User: The target is linear gramicidin dehydrogenase LgrE, from bacteria.

Target sequence: MLNTTYTNNSACYRIFKARPNASKRLIILPHAGGSASYFRHWANIADSDLEVVVVQYPGRENRMAEPLISDMDRLVGNLATGLKAILNKPYILFGHSMGGGIAYELAMRIQAYRYPPPTQLVVSAVEGPSCHHATEVHKAPDEVMLNELKRLNGTKVDLNALPELLEMMLPLLRNDYQLIETYQPNLNAPKLQLPITVMLGSTDTELTYEEAQAWQQVSSQPINIEVYEGAHFYLANHVEAILTHLGTLFPVQKTWLCAP

Starting minibinder: MSEEIERVEKRMLALLILYYAIKDIIEDLKDMIFDIKKSEDKNKEIIKALEEAIKELEKLAAEVLKKYNILRKIKKILEKQ

The predicted pose of the binder on its target:
């Protein structure tokens, strides 16, 4: 008898390798133009005690029929609602680039709603909120957006060989750029009451180490900064190391003392 | 004319949904191969069957994209009118 798992295709996340007995979760928020598939192999590499959950934003892959969302507050509200049921284990929020900004806003919303908090917020390759700059790349000509698609390589599709997919992906990338470029973080908001780990590539030109340090301004707890060899997508070459490190950020479980 | 464009766009969306559903199945099969190759048994007959299924699904995905491309060209013609 095949073991059929019901998949909710309208859910805001995907679980590529179910681990129902795992004691902890990693919830991943992808980058601009990205989809849950980019992180699929993280589920294969992760320890059996860590269930990997990857957020799927609307308007891509299995959510293609849903309208894109370019408003941060609306997207984060939908995520808080859609993720609530799976915050029932210790978990880490991990966001890369745009996904780091979304993960931060989600953590703020979770705290405001008094939902079970993550044990750690991990933000990758993204500046602290006080350093966030509004730009207008989302208004750029298609040629500029095509160069951004090639730079991001957020799909496993050969973009030069499939020009029809480029036409579909441009509006998606433009939407995601609009979301992060028009986003205005509230710098007067209460601080997060949880630790933050900032991860970045040693040669990433999109943020400075000082801009990574700015994450300290939004947390009441000490931040940690991890530098990996590589550029903006450094994480592609460090998956096992990152997953191992993330595993160490969960609390150590108590050992029961047997009465003699 | 805008009704015709909307009808073409709806069909193009349906083809993209189908394309990504096929790609998702392909990735599921690749994950199964990955798990088998890590197991002690490394059942070569099952791996070969899965690889053959992946090849057939890749052909199907390519046909879906061909139909999408036809509709994309039709949409561009309609937009010039």
């Amino acid at each position: 008898m095949l073991n059929t798992t019901y998949t909710n295709n309208s859910a805001c996340y995907r679980i590529f390798k179910a681990r129902p007995n795992a004691s902890k979760r990693l919830i991943i928020l992808p980058h601009a133009g990205g989809s849950a598939s980019y992180f699929r192999h993280w589920a294969n590499i992760a320890d059996s005690d860590l269930e990997v959950v990857v957020v799927q934003y609307p308007g891509r892959e299995n959510r293609m029929a849903e309208p894109l969302i370019s408003d941060m507050d609306r997207l984060v509200g939908n995520l808080a609602t859609g993720l609530k049921a799976i915050l029932n284990k210790p978990y880490i929020l991990f966001g890369h680039s745009m996904g780091g900004g979304i993960a931060y806003e989600l953590a703020m919303r979770i705290q405001a709603y008094r939902y079970p908090p993550p044990t750690q917020l991990v933000v990758s390759a993204v500046e602290g909120p006080s350093c966030h700059h509004a730009t207008e790349v989302h208004k750029a000509p298609d040629e500029v957006m095509l160069n951004e698609l090639k730079r991001l390589n957020g799909t496993k599709v050969d973009l030069n060989a499939l020009p029809e997919l480029l036409e579909m992906m441009l509006p998606l990338l433009r939407n995601d750029y609009q979301l992060i470029e028009t986003y205005q973080p509230n710098l007067n908001a209460p601080k997060l009451q949880l630790p933050i780990t900032v991860m970045l590539g040693s040669t990433d030109t999109e943020l400075t180490y000082e801009e990574a340090q700015a994450w300290q301004q939004v947390s009441s707890q000490p931040i940690n900064i991890e530098v990996y060899e590589g550029a903006h997508f450094y994480l592609a070459n460090h998956v096992e190391a990152i997953l191992t490190h993330l595993g160490t950020l969960f609390p150590v479980q108590k050992t029961w003392l047997c009465a003699p | 004319m805008s009704e015709e464009i909307e009808r073409v766009e709806k069909r193009m969306l349906a083809l993209l949904i189908l394309y990504y559903a096929i790609k998702d199945i392909i990735e599921d099969l690749k994950d199964m191969i990955f798990d088998i190759k890590k197991s002690e048994d490394k059942n070569k007959e099952i791996i070969k069957a899965l690889e053959e299924a992946i090849k057939e699904l890749e052909k199907l995905a390519a046909e879906v994209l061909k139909k999408y491309n036809i509709l994309r060209k039709i949409k561009k013609i309609l937009e010039k009118q």

All structures and outcomes here are computed, and none has been checked by experiment.

What does D24→E + R72→Q do to the binder?

Advisor: Binder D24, in helix 1, forms salt bridges with target R14 and R40, while R72, in helix 2, pairs with target E167. With the edits, predicted affinity falls. E24 keeps its bridges, but neutral Q72 only grazes E167, so the lost charge pair may be the cost. The starting design remains the reference.

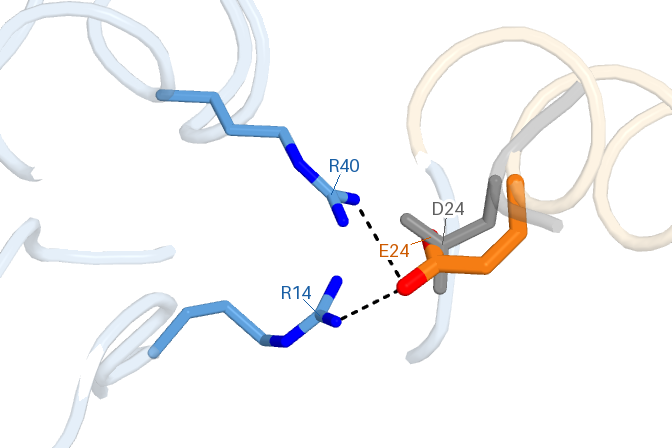
Binder D24→E beside target R14 and R40, with the old side chain gray, the new one orange and target residues blue. Dashes in these pictures mark polar contacts in a single prediction; the text goes by what most predictions agree on, which may be fewer bonds.

User: What about L65→E + R72→Y? L65, in helix 2, lies against target E164, and R72 bridges to E167.

Advisor: The calculation disfavors this variant. Y72 contacts target E164 and hydrogen-bonds to E167, but E65 merely brushes L162. A carboxylate probably sits poorly beside acidic E164.

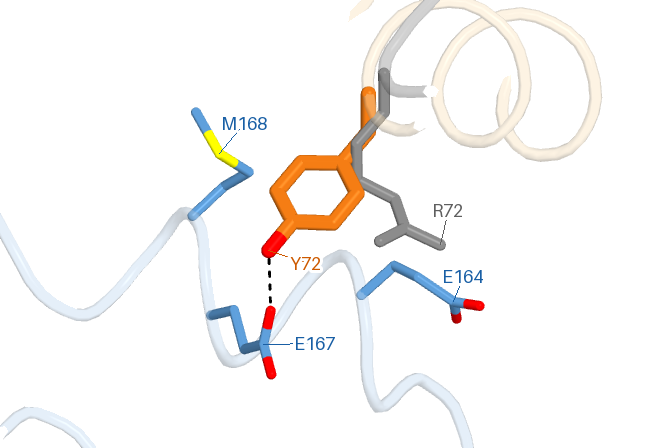
Binder R72→Y with target E164, E167 and M168.

User: And I17→V + R72→Y? In helix 1, I17 lightly touches target M64 and A65, while R72 has its E167 bridge.

Advisor: Predicted affinity is about the same, so the reference stays. V17 skims target M64, and Y72 rests on E167. The bridge seems replaceable by aromatic packing, which points toward L65→E as the previous variant's problem.

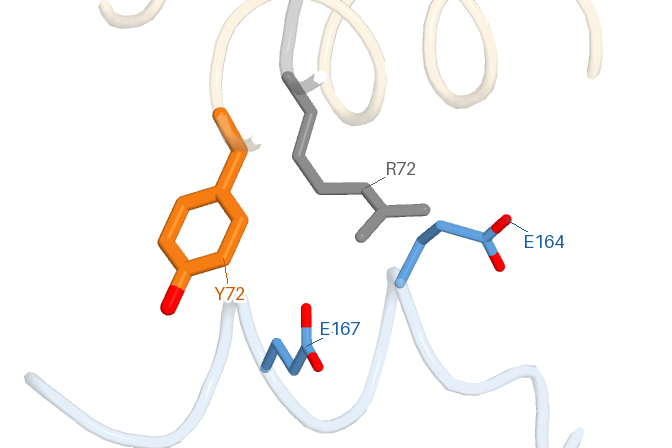
Binder R72→Y with target E164 and E167.

User: How does D35→G + L65→V fare? D35, in helix 1, pairs with target K17, and L65 contacts E164.

Advisor: It is a predicted loss. V65 reaches target E164 and M168, but G35 makes no lasting contact, and binder Y20 loses M168. Glycine removes a salt bridge and may also loosen the helix.

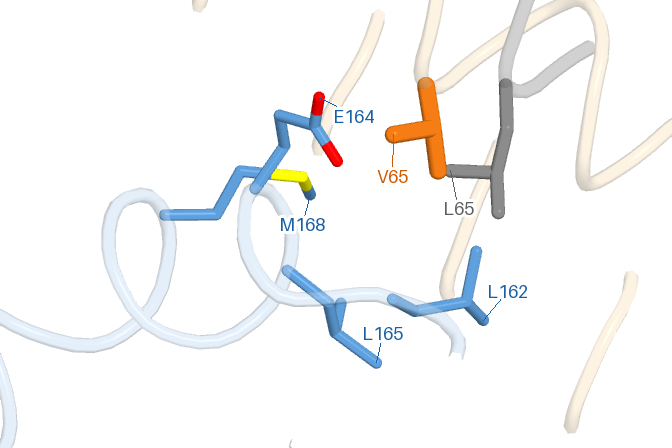
Binder L65→V among target L162, E164, L165 and M168.

User: What happens with D24→L + F34→H? D24 bridges target R14 and R40, and F34, also in helix 1, leans on N44.

Advisor: Predicted affinity falls sharply. No reliable bound arrangement emerges, so new contacts cannot be read. Leucine cannot balance the arginines' charge, a plausible cause, though histidine may contribute.

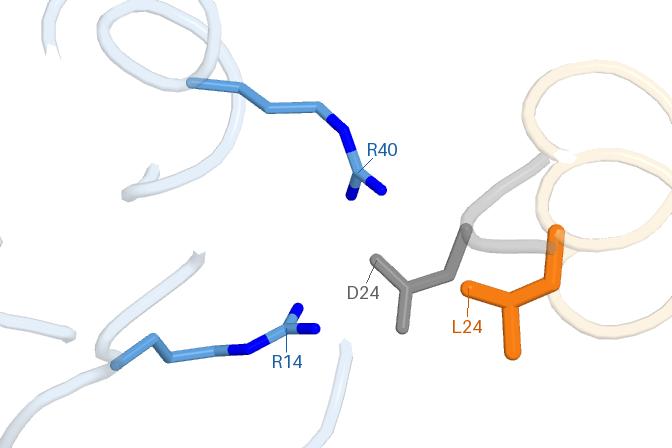
Binder D24→L with target R14 and R40.

User: And E27→W + F34→I? E27, in helix 1, lies against target R40, and F34 against N44.

Advisor: Predicted affinity is lower. W27 still meets target R40, whereas I34 loses steady contact. Position 34 may need a ring's reach, although the bulk at 27 could also matter.

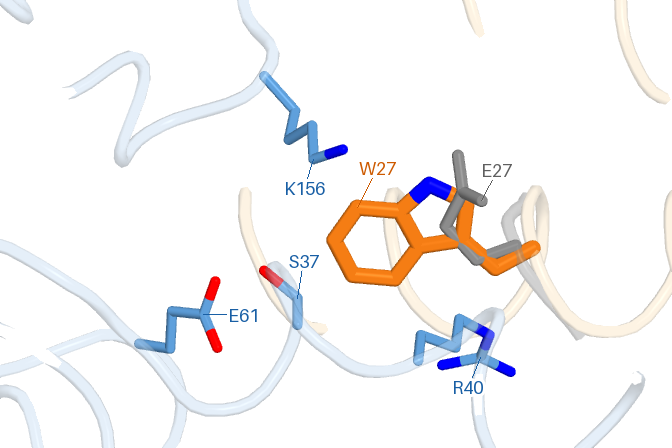
Binder E27→W with target S37, R40, E61 and K156.

User: What of L13→Y + Y68→K? L13, in helix 1, sits on target M64 and A65, and Y68, in helix 2, on E164.

Advisor: This is strongly disfavored by the calculation, with no dependable placement of the binder. Tyrosine might crowd the target loop, or lysine might sacrifice useful ring packing, but the effects cannot be separated.

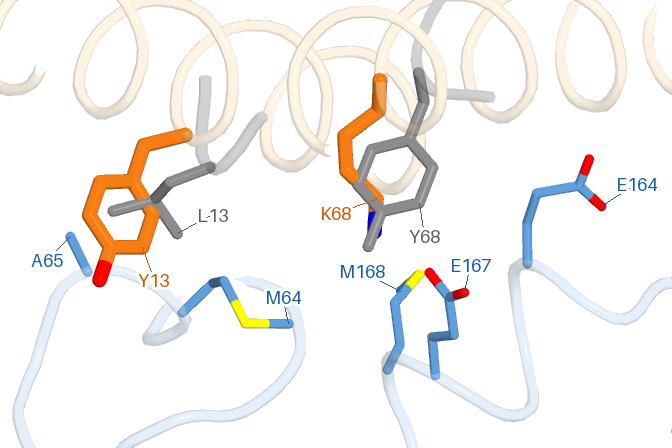
Binder L13→Y + Y68→K with target M64, A65, E164, E167 and M168.

User: How about Y20→W + F34→W? Y20, in helix 1, touches target E61, M64 and M168, and F34 touches N44.

Advisor: Predicted affinity rises, and this variant becomes the reference. W20 contacts target E61 and M64, while W34 stays on N44. No new partners appear, so the larger rings perhaps cover the same surface better.

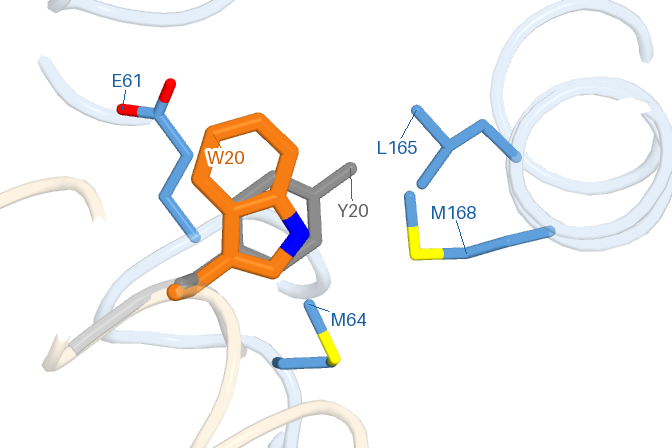
Binder Y20→W with target E61, M64, L165 and M168.

User: What does I17→V + E27→K do? I17 now nestles against target M64, and E27 against R40.

Advisor: The result is a large predicted loss. V17 hardly reaches target M64, while K27 hydrogen-bonds to S37 and lies against R40. Valine appeared tolerable earlier, so positive charge beside the arginine is the likelier culprit.

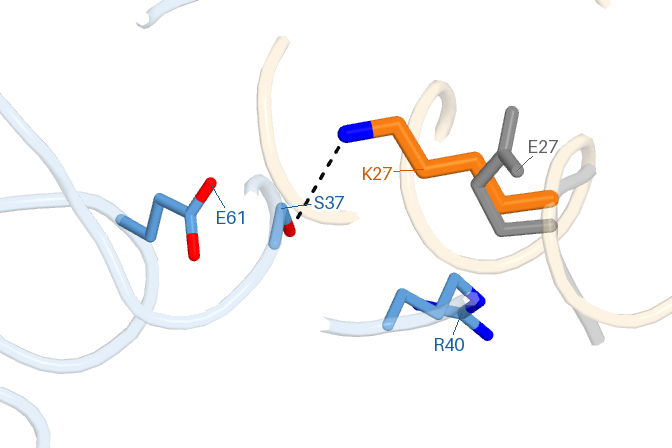
Binder E27→K with target S37, R40 and E61.

User: And D24→E + R72→P? D24 pairs with target R14 and R40, and R72 with E167.

Advisor: These edits are predicted to destabilize the complex. E24 keeps only target R14, and P72 makes no stable contact, though binder M32 picks up target L2. Proline probably disturbs helix 2 besides removing the bridge.

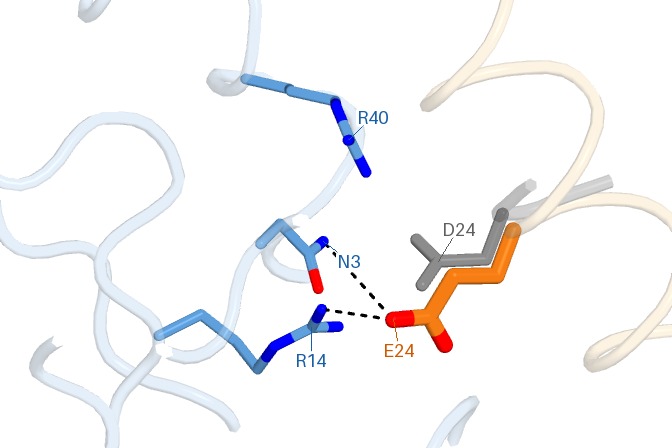
Binder D24→E with target N3, R14 and R40.

User: What about E27→Q + D35→K? E27 rests on target R40, and D35 bridges to K17.

Advisor: Predicted affinity is far lower, and the binder's position is too uncertain to assign contacts. An acidic face loses negative charge and gains a lysine where target K17 needs a partner, so repulsion is a reasonable explanation.

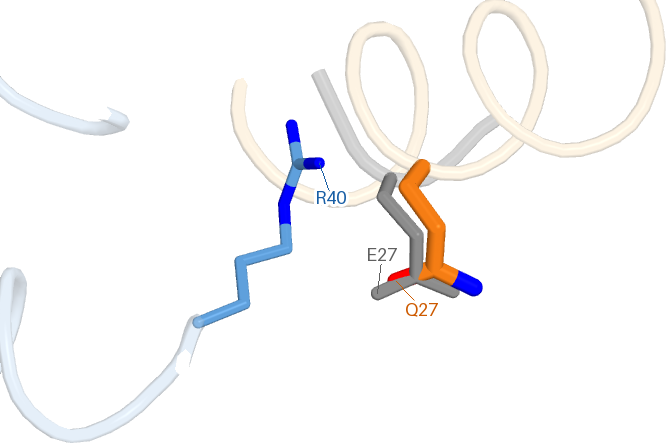
Binder E27→Q with target R40.

User: How does E27→G + E63→K compare? E27 contacts target R40, while E63, in helix 2, has no regular partner.

Advisor: The calculation favors it, making it the new reference. G27 scarcely meets target R40, and K63 also lacks a partner. The contacts do not explain the predicted gain, but position 27 apparently need not be acidic.

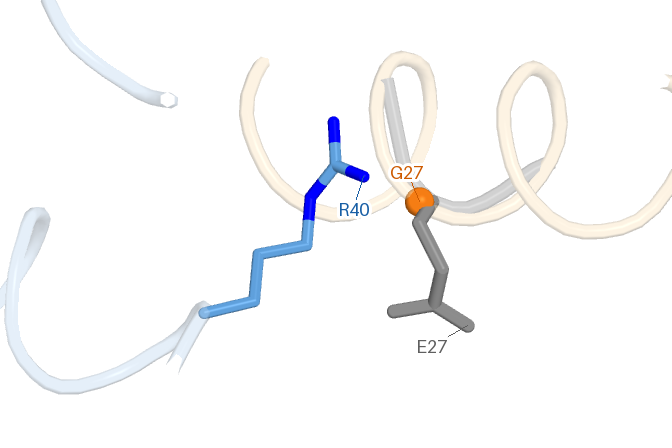
Binder E27→G with target R40.

User: And L13→I + W20→Y? L13 covers target M64 and A65, and W20 currently touches E61, M64 and M168.

Advisor: Predicted affinity is essentially unchanged, and the reference stands. I13 keeps target A65, Y20 keeps E61 and M64, and binder Y68 gains E164. Either ring seems workable at 20, hinting that W34 mattered more in the earlier pair, though neither is tested alone.

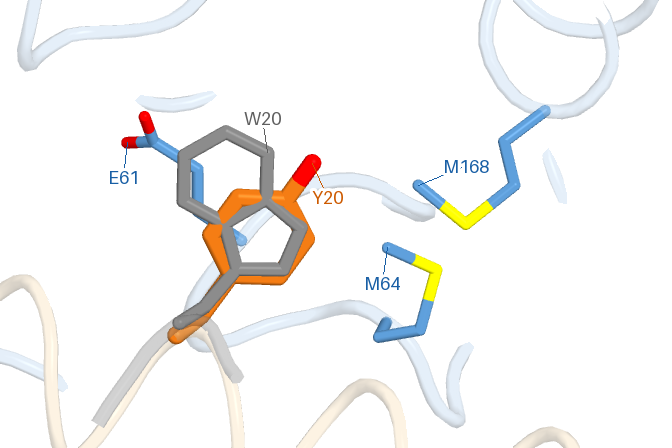
Binder W20→Y with target E61, M64 and M168.

User: What comes of I17→M + D35→F? I17 just grazes target M64, and D35 pairs with K17.

Advisor: Predicted affinity drops steeply. M17 finds no steady partner, and F35 lies on target N44 instead of K17. Binder Y19 and W20 also lose target L165 and M168, respectively. The new packing seemingly cannot replace the salt bridge.

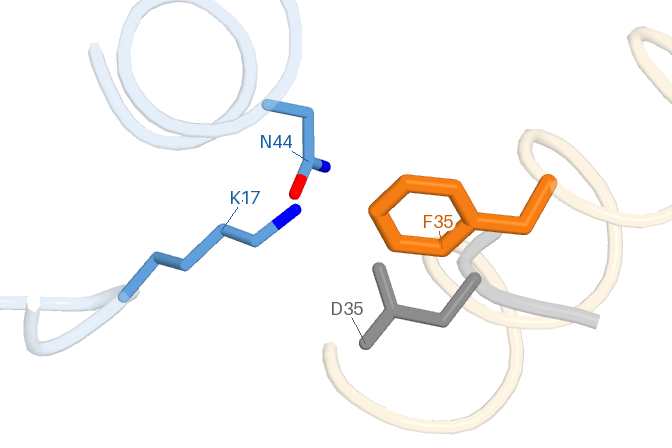
Binder D35→F with target K17 and N44.

User: What about D35→A + R72→E? D35 bridges to target K17, while R72 now simply lies against E167.

Advisor: The variant is predicted to destabilize the complex greatly. A35 loses the bridge, E72 brings negative charge close to target E167, and binder Y19 loses target L165. Lost attraction and added repulsion probably combine.

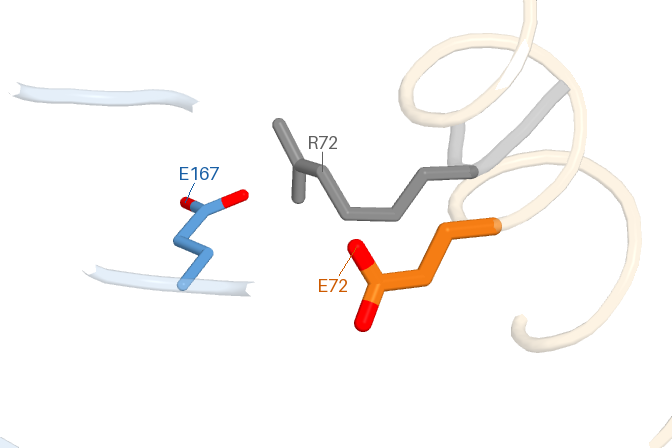
Binder R72→E with target E167.

User: And Y68→W + N69→S? In helix 2, Y68 now only brushes target M168, and N69 touches E164.

Advisor: Predicted affinity is higher, and both edits enter the reference. W68 lies against target E167 and M168, while S69 keeps E164 and hydrogen-bonds to E167. Binder L65 and K66 gain target L162 and E164, respectively. A broad ring beside a small hydrogen-bond donor may let helix 2 settle closer.

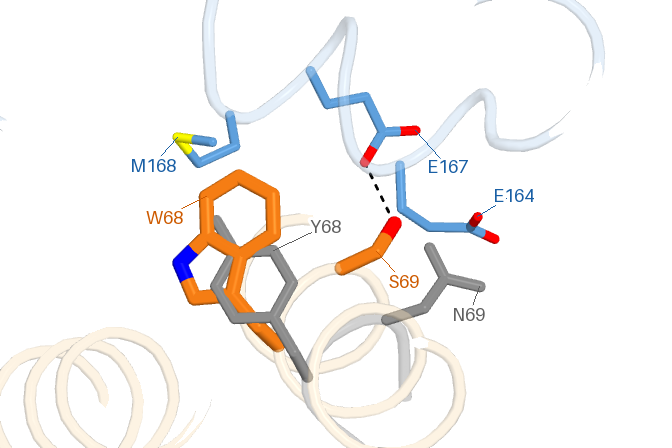
Binder Y68→W + N69→S with target E164, E167 and M168.

User: Which design is best overall?

Advisor: That last variant, carrying Y20→W + E27→G + F34→W + E63→K + Y68→W + N69→S. Its predicted affinity is far higher than the starting design's, and its interface is modelled with confidence.

Final sequence: MSEEIERVEKRMLALLILYWAIKDIIGDLKDMIWDIKKSEDKNKEIIKALEEAIKELEKLAAKVLKKWSILRKIKKILEKQ

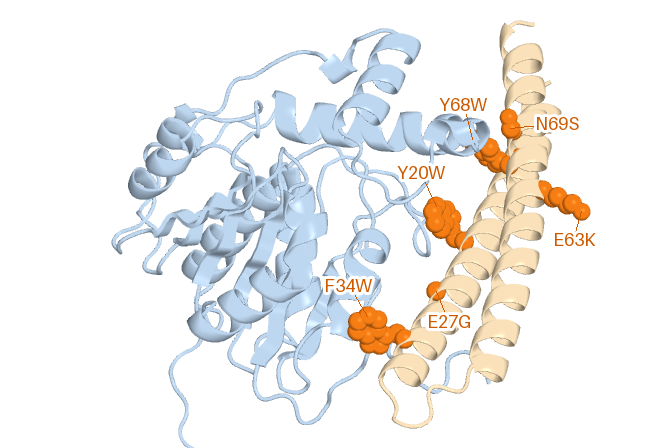
The final complex, with the target pale blue, the binder pale orange and side chains that differ from the start as orange spheres.

User: What does this target want from a binder?

Advisor: The predictions favor acids along helix 1: D24 facing target R14 and R40, D28 and D31 facing R40, and D35 facing K17. They also favor nonpolar L13 and L16 and an aromatic residue at 20 around target M64, A65 and M168, with tryptophan at 34 over N44 and I45.

In helix 2, they favor L65 and W68 against the target's L162 to M168 stretch, with S69 hydrogen-bonding to E167 and arginine, or perhaps tyrosine, at 72.

The changes to avoid are replacing D24 or D35, placing lysine at 27, putting acids at 65 or 72, and introducing proline at 72. All occur in variants with lower predicted affinity, but because edits come in pairs, each individual preference remains an inference.